# Redesigning a nanobody against an enterococcal DUF1033 protein

The target was a DUF1033 family protein from an unclassified Enterococcus, possibly just one domain of it.

Target sequence: MMYQVIEMYGDNEPWWFFEGWKDDIIDSHQFNNLADALLFYNRKLLELKSTHEIHKEHVGYLNAFWDHDDDRWCEECEDFLQQYFGLLLLKDGQVINLISNDNAPGLIANSKKYRCCKINYENNAQ

Starting nanobody, numbered sequentially along the chain: QVQLVESGGGLVQVGGSLRLSCVVSGSFSDLYRMGWYRQAPGKRREMVADISGLGSTNYAGSVKGRFTISRDNAKKTSYLQMNNVKPEDTGVYYCRLVTSGRYWGQGTQVTVSS

The predicted pose of the binder on its target:
């Protein structure tokens, strides 16, 4: 069993898993058991909550943190994109389902390349 | 302890070239993101270029095609090659490191003279 605590930074919250999402990973730690992974994860969670203005969480140990002044100009969008820090805990590369013991299906990055300009026609196939 | 050391700034003629370097040190993964930002007098600090741990790059439109960001993971160093510089490229250039936190260098002055 491999548990990973992953930190991300880039254009997207961590729960989208757009194609190429691993390029936004800025730190990754591996653990052999959930208890050690949770200890590290909770320590990072508290750190990120204390150093960022805004925090949003999704079920399955997925967290986004951001600050209003942390943006970048996107030429393709002709707009500024909010930048996000992310914190994730994965089991064998998959989102942990807190409501059931099943692995979360669909963790495999969806076919979207980027969430830019709020339109992604590659995602229409779903 | 994370440290960032910038070098390579100075005076450069319009149309000339300059290469900035940023050496980082500290205990963190090799996946860190590095970037270069600049601040002209009276303006906010703006992103110029950045590079991911996997080598993916982004550029401000104003420098695309003229500047190149690169990294040498063995030396924990990021480079900004500035070609065909213009007067509007004048400013203080800051190295930025994103790992478990965000870290800035002290800045290095680049002055483009006519």
């Amino acid at each position: 069993m491999m548990y990973q605590v992953i930190e991300m930074y880039g254009d997207n919250e961590p729960w989208w898993f757009f194609e190429g999402w691993k390029d936004d990973i800025i730190d990754s730690h591996q653990f052999n058991n959930l208890a050690d992974a949770l200890l590290f994860y909770n320590r990072k969670l508290l750190e990120l909550k204390s150093t960022h203005e805004i925090h949003k969480e999704h079920v399955g140990y997925l967290n986004a943190f951001w600050d209003h002044d942390d943006d970048r100009w996107c030429e393709e969008c002709e707009d500024f994109l909010q930048q996000y820090f992310g914190l994730l805990l994965l089991k064998d590369g998959q989102v942990i389902n807190l409501i059931s013991n099943d692995n979360a299906p669909g963790l495999i990055a969806n076919s979207k390349k980027y969430r830019c300009c709020k339109i992604n026609y590659e995602n229409n196939a779903q | 302890q994370v440290q960032l050391v910038e070098s390579g700034g100075g005076l450069v003629q319009v149309g000339g070239s300059l290469r900035l370097s940023c050496v980082v040190s500290g205990s963190f993964s090799d996946l860190y993101r590095m970037g270069w930002y600049r601040q002209a007098p009276g303006k906010r600090r703006e992103m110029v270029a950045d590079i991911s741990g996997l080598g993916s790059t982004n550029y401000a439109g104003s420098v695309k095609g003229r500047f190149t960001i690169s990294r040498d993971n063995a030396k924990k160093t990021s480079y900004l090659q500035m070609n065909n510089v213009k007067p509007e490229d004048t400013g203080v250039y800051y190295c930025r490191l994103v790992t478990s936190g965000r870290y800035w260098g002290q800045g290095t002055q680049v002055t483009v003279s006519s």

Every structure and binding effect described here came from calculation, not from experiment.

## Step 1: R33G

We began in CDR1 with R33G, which was predicted to bind far worse than its parent, the starting design. The binder's Arg33 had packed against the target's Tyr9 and formed a salt bridge with Asp24. Glycine has no side chain for either job, and the variant could not be placed on the target with confidence. That suggested Arg33 was an anchor, and we kept it.

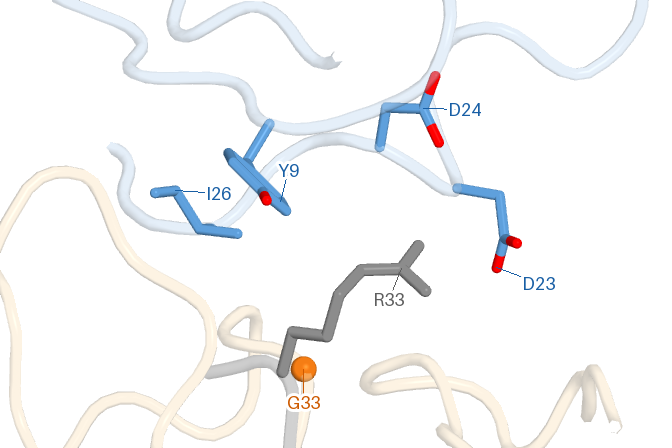
R33G laid onto the parent's pose near target Tyr9, Asp23, Asp24 and Ile26, with the old side chain gray, the new one orange and target residues blue. Dashes in these pictures mark polar contacts in a single prediction; the text counts only contacts that most of the models share.

## Step 2: S100R

Next came S100R in CDR3, and the calculation disfavored it. The small hydroxyl of the binder's Ser100 had hydrogen-bonded to the target's Glu7 and Lys44. Arginine only grazed those residues and Asp27. It was probably too long to reproduce that close arrangement, so serine stayed.

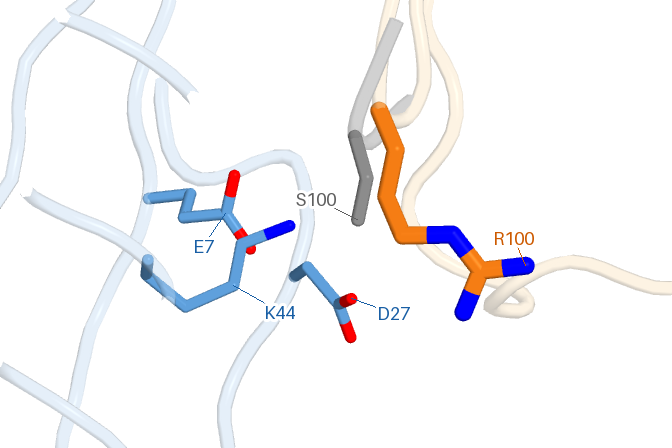
S100R with target Glu7, Asp27 and Lys44.

## Step 3: L54R

In CDR2, L54R was predicted to improve binding. Leucine had rested against the target's Asp23, while arginine packed against neighboring Lys22. Elsewhere in the binder, Arg96 gained packing on target Tyr9, the Ser100 backbone hydrogen-bonded to target His52, and Arg102 formed a salt bridge with target Asp69. CDR1 gave up Ser29's hydrogen bond to target Asp27 and Leu31's contact with target Ile25.

A positive charge plausibly suited this acidic stretch, but Arg54 showed no salt bridge of its own, so the benefit may have been partly indirect. This variant became the parent.

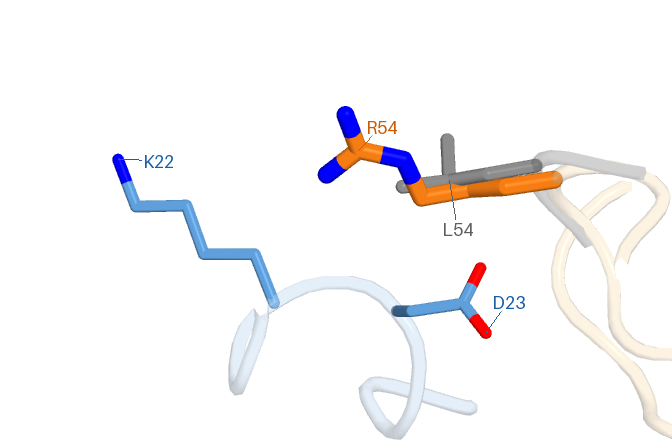
L54R with target Lys22 and Asp23.

## Step 4: L31F

Back in CDR1, L31F was expected to be a much weaker binder. Leucine had packed on the target's Ile26 and Asp27. Phenylalanine kept those contacts and extended to Ile25 and Ser28, and the binder's Arg54 gained a salt bridge with target Asp23. So why the decline? The contacts did not explain it, a useful reminder that touching more of the target need not mean fitting it better. Leucine remained.

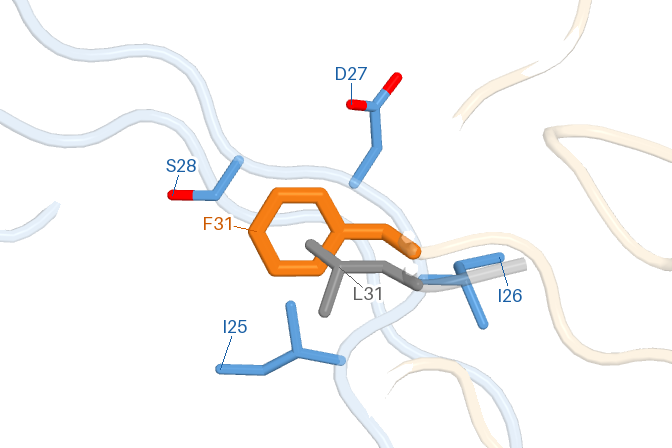
L31F with target Ile25, Ile26, Asp27 and Ser28.

## Step 5: R33Y

R33Y was predicted to impair binding severely. Tyrosine still packed on the target's Tyr9, but it could not replace arginine's salt bridge to Asp24, and the pose shifted. The binder's Asn58 now met target Arg72, and Arg102 hydrogen-bonded to the backbone of target Thr51. Meanwhile, the binder's Leu31 left target Asp27, and Arg96 lost its hold on Tyr9. Taken with the glycine result, this suggested that position 33 needed charge as well as packing, and Arg33 stayed.

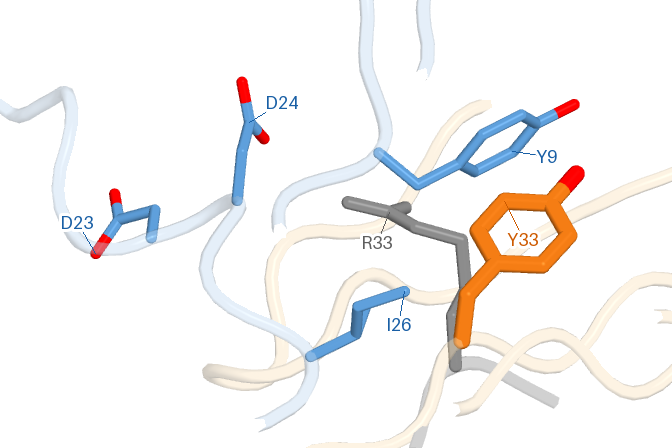
R33Y with target Tyr9, Asp23, Asp24 and Ile26.

## Step 6: L31V

The calculation strongly disfavored L31V. The shorter valine reached the target's Ile26 but no longer Asp27. In CDR3, the Ser100 backbone bond to target His52 and the Arg102 salt bridge to target Asp69 also disappeared. With both a larger and a smaller hydrophobic residue faring badly, leucine's particular shape seemed to suit this strand, and we retained it.

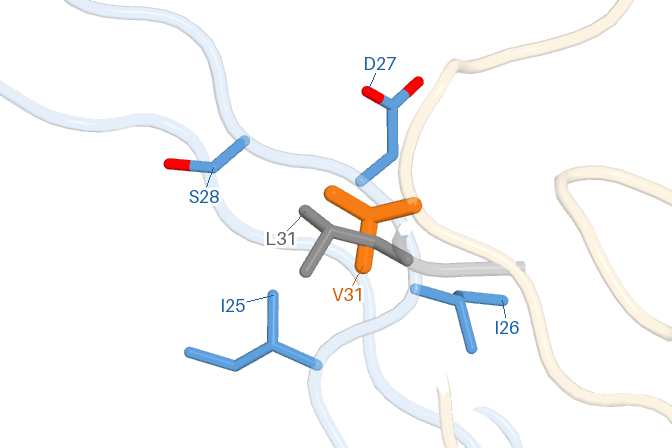
L31V with target Ile25, Ile26, Asp27 and Ser28.

## Step 7: G101F

With G101F in CDR3, the nanobody was predicted to bind better. Glycine had made only a glancing contact with the target's Phe85. The new ring packed against Glu47 and Thr51 on a target helix, and the other contacts were preserved. Even polar residues offer carbon surfaces to lie against, and phenylalanine probably covered a patch that glycine had left unused. Phe101 joined Arg54 in the new parent.

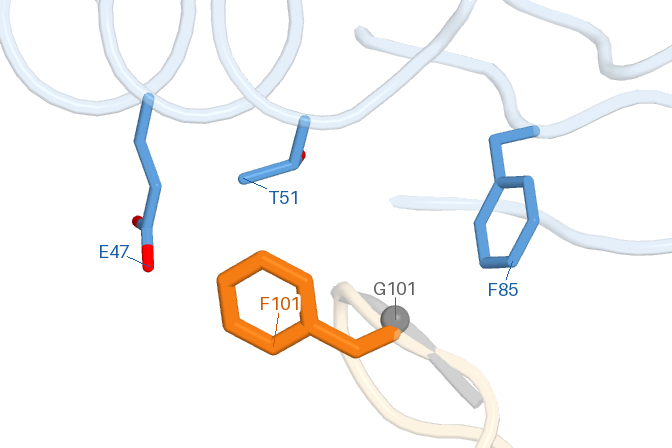
G101F with target Glu47, Thr51 and Phe85.

## Step 8: R102K

One residue along, R102K was predicted to be damaging. The binder's Arg102 had formed salt bridges with Asp67, Asp69 and Asp70 in a target loop, and had packed on Asp70 and Phe85. Lysine held on to Asp70 alone. The binder's Arg33 gained a hydrogen bond to the backbone of target Asp23, but Ser52 lost its bond to that aspartate, and Arg96 lost its packing on target Tyr9.

Notice that the charge had not changed. Arginine's broad guanidinium group probably spanned the acidic cluster in a way that lysine's compact tip could not. Arg102 stayed.

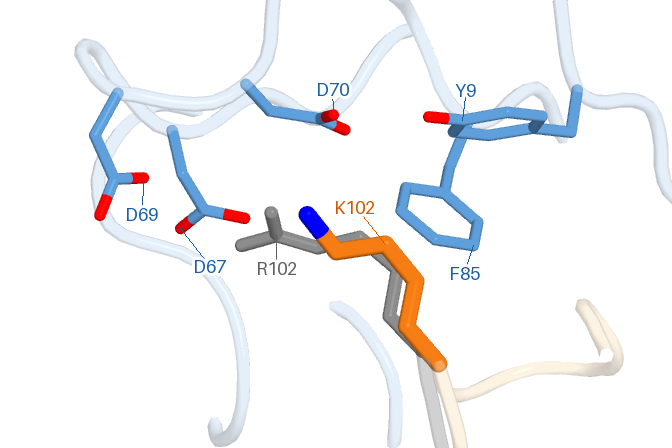
R102K with target Tyr9, Asp67, Asp69, Asp70 and Phe85.

## Step 9: R54W

R54W was predicted to bind much worse. In this parent, the binder's Arg54 lay against both Lys22 and Asp23 of the target. Tryptophan packed on Asp23 and hydrogen-bonded to the Lys22 backbone, but the binder's Ser100 lost its backbone bond to target His52. A rigid, neutral ring apparently suited this charged surface less well than a flexible, positive side chain, and it was not carried forward.

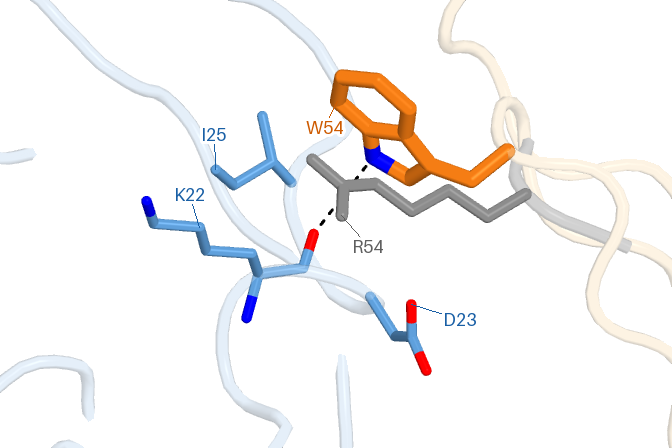
R54W with target Lys22, Asp23 and Ile25.

## Step 10: S100W

For S100W, the prediction was a far weaker binder. Tryptophan packed on the target's Thr51 and preserved the backbone bond to His52, but serine's hydrogen bonds to Glu7 and Lys44 were gone. The binder's neighboring Phe101 also came away from target Glu47. The bulky ring seemed to cost polar contacts and disturb existing packing, so Ser100 remained.

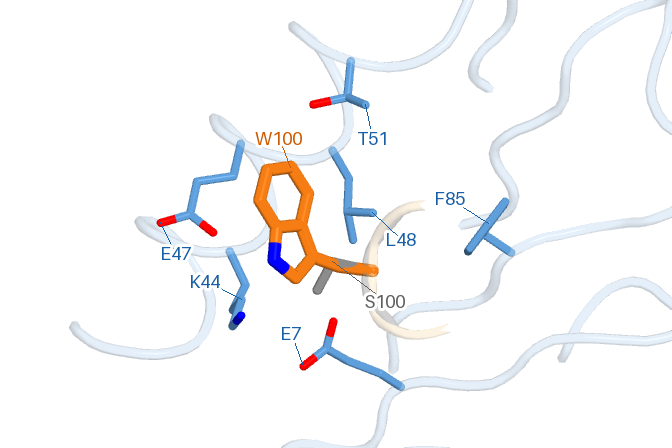
S100W with target Glu7, Lys44, Glu47, Leu48, Thr51 and Phe85.

## Step 11: S56T

S56T in CDR2 was predicted to be tolerated, leaving binding about the same. The binder's Ser56, which had hydrogen-bonded to the target's Asp23 in the starting design, was by now only brushing it. Threonine restored that bond with no clear benefit, perhaps because an exposed hydrogen bond gains little over one made to water. The parent was unchanged.

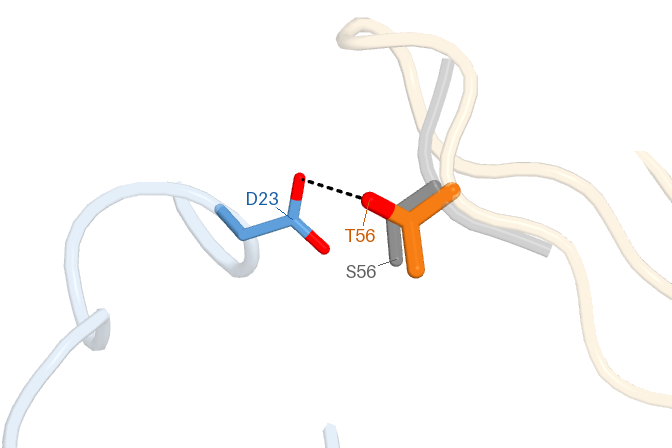
S56T with target Asp23.

## Step 12: R96N

In CDR3, R96N was predicted to be highly damaging. The binder's Arg96 had packed on and hydrogen-bonded to the target's Tyr9 while forming a salt bridge with Asp70. The short, neutral asparagine made no lasting contact. The binder's Arg102 picked up a hydrogen bond to Tyr9, but lost its salt bridges to target Asp67 and Asp69 and its packing on Asp70. Arg96, which we kept, therefore seemed to help position Arg102 as well.

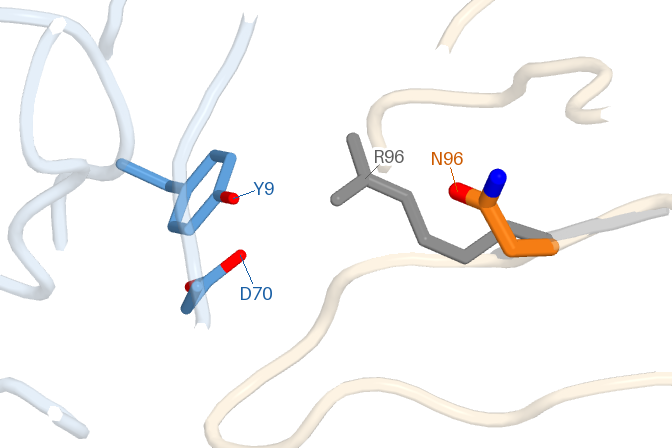
R96N with target Tyr9 and Asp70.

## Step 13: R96W

At the same position, R96W was disfavored by the calculation. Tryptophan preserved packing on the target's Tyr9, but neither the hydrogen bond to it nor the salt bridge to Asp70. The binder's Phe101 lost target Glu47, and Arg102 lost target Asp67 and Phe85. The retained packing may explain why the penalty was milder than with asparagine, but the ring did only part of arginine's work. Arg96 stayed.

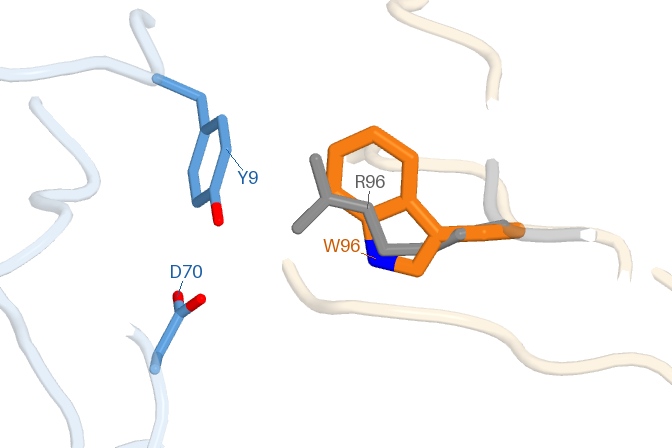
R96W with target Tyr9 and Asp70.

## Step 14: R54Y

R54Y was predicted to impair binding greatly. Where arginine had packed on the target's Lys22 and Asp23, tyrosine merely skimmed them and Ile25. The binder's Ser29 and Arg33 gained hydrogen bonds to the target backbone at Ile26 and Asp23, respectively. However, Arg33 lost its packing on target Tyr9, and Ser100 lost its bond to target His52. Leucine, tryptophan and tyrosine had now all fared worse than arginine, consistent with a preference for positive charge here. We kept Arg54.

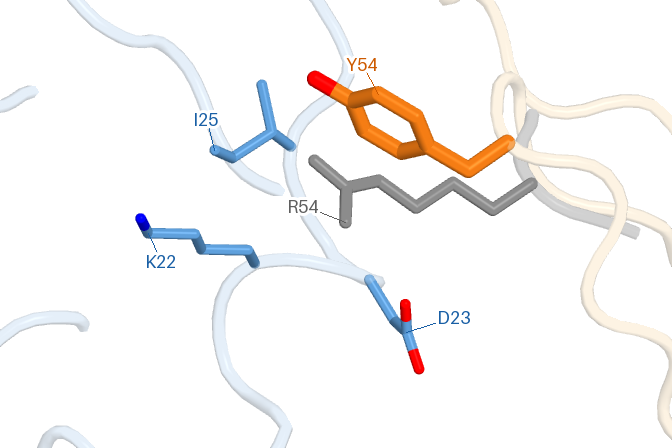
R54Y with target Lys22, Asp23 and Ile25.

## Step 15: S52K

Nearby in CDR2, S52K was expected to be a stronger binder. Serine had hydrogen-bonded to the target's Asp23. Lysine packed along that residue and reached Asp24 to form a salt bridge, while the binder's Arg33 added a hydrogen bond to the backbone of target Tyr9. Length and positive charge together probably made better use of these adjacent aspartates. Lys52 was carried into the new parent.

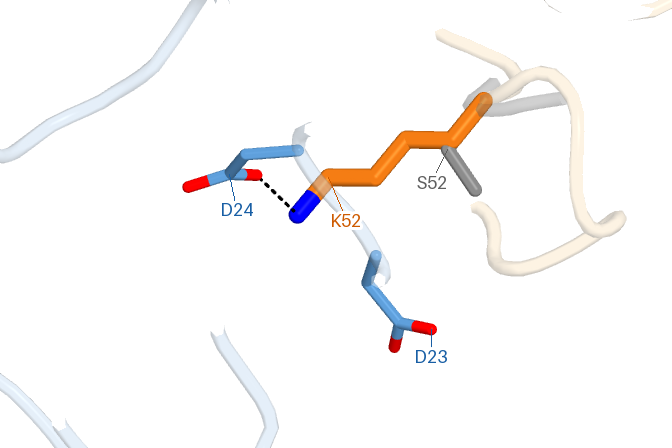
S52K with target Asp23 and Asp24.

## Step 16: S100I

The S100I substitution was predicted to bind far worse. Isoleucine packed on the target's Glu47 and Leu48 and kept the backbone bond to His52, but it had no hydroxyl to offer Glu7 and Lys44. Arginine, tryptophan and isoleucine had all forfeited those hydrogen bonds, and all were disfavored, which pointed to the small polar side chain as the important feature. Serine stayed.

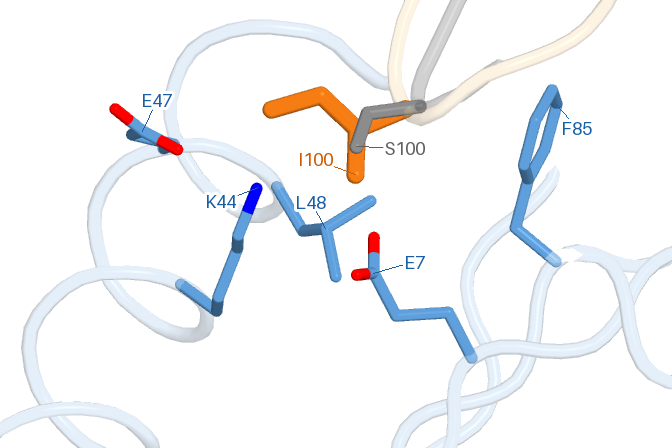
S100I with target Glu7, Lys44, Glu47, Leu48 and Phe85.

## The design with S52K+L54R+G101F

The best design overall carried S52K+L54R+G101F. It was predicted to bind far better than the starting nanobody, and its interface was modelled with confidence.

Final sequence: QVQLVESGGGLVQVGGSLRLSCVVSGSFSDLYRMGWYRQAPGKRREMVADIKGRGSTNYAGSVKGRFTISRDNAKKTSYLQMNNVKPEDTGVYYCRLVTSFRYWGQGTQVTVSS

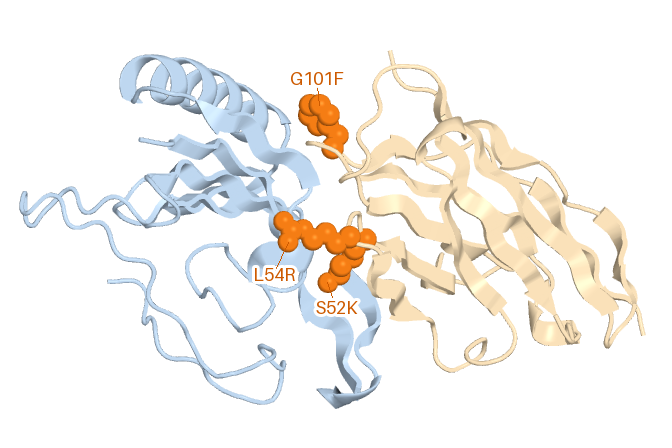
The whole final complex, with the target pale blue, the binder pale orange and the side chains that differ from the start as orange spheres.

## What this target wanted from a binder

Above all, the predictions favored long, positive side chains facing the target's acidic patches. The binder's Arg33 and Lys52 paired with target Asp24, Arg54 lay beside that patch against target Lys22, and Arg102 spanned target Asp67, Asp69 and Asp70. The binder's Arg96 joined Arg33 in holding target Tyr9.

Around these charges, the predictions favored a close match in shape: leucine at binder position 31 against target Ile26 and Asp27, serine at 100 for target Glu7 and Lys44, and phenylalanine at 101 on target Glu47 and Thr51. Position 56 accepted serine or threonine. The binder's Val98 on target Tyr9 and Phe85, and the framework contacts from Arg44 to target Asp71 and from Gly61 to target Glu75, persisted but were never tested.

The calculations argued against trading the arginines at 33, 54 or 96 for neutral residues, using lysine at 102, resizing Leu31 or enlarging Ser100. An aromatic ring was favored only where it replaced a nearly idle glycine, and was disfavored wherever it displaced a side chain that was already well engaged.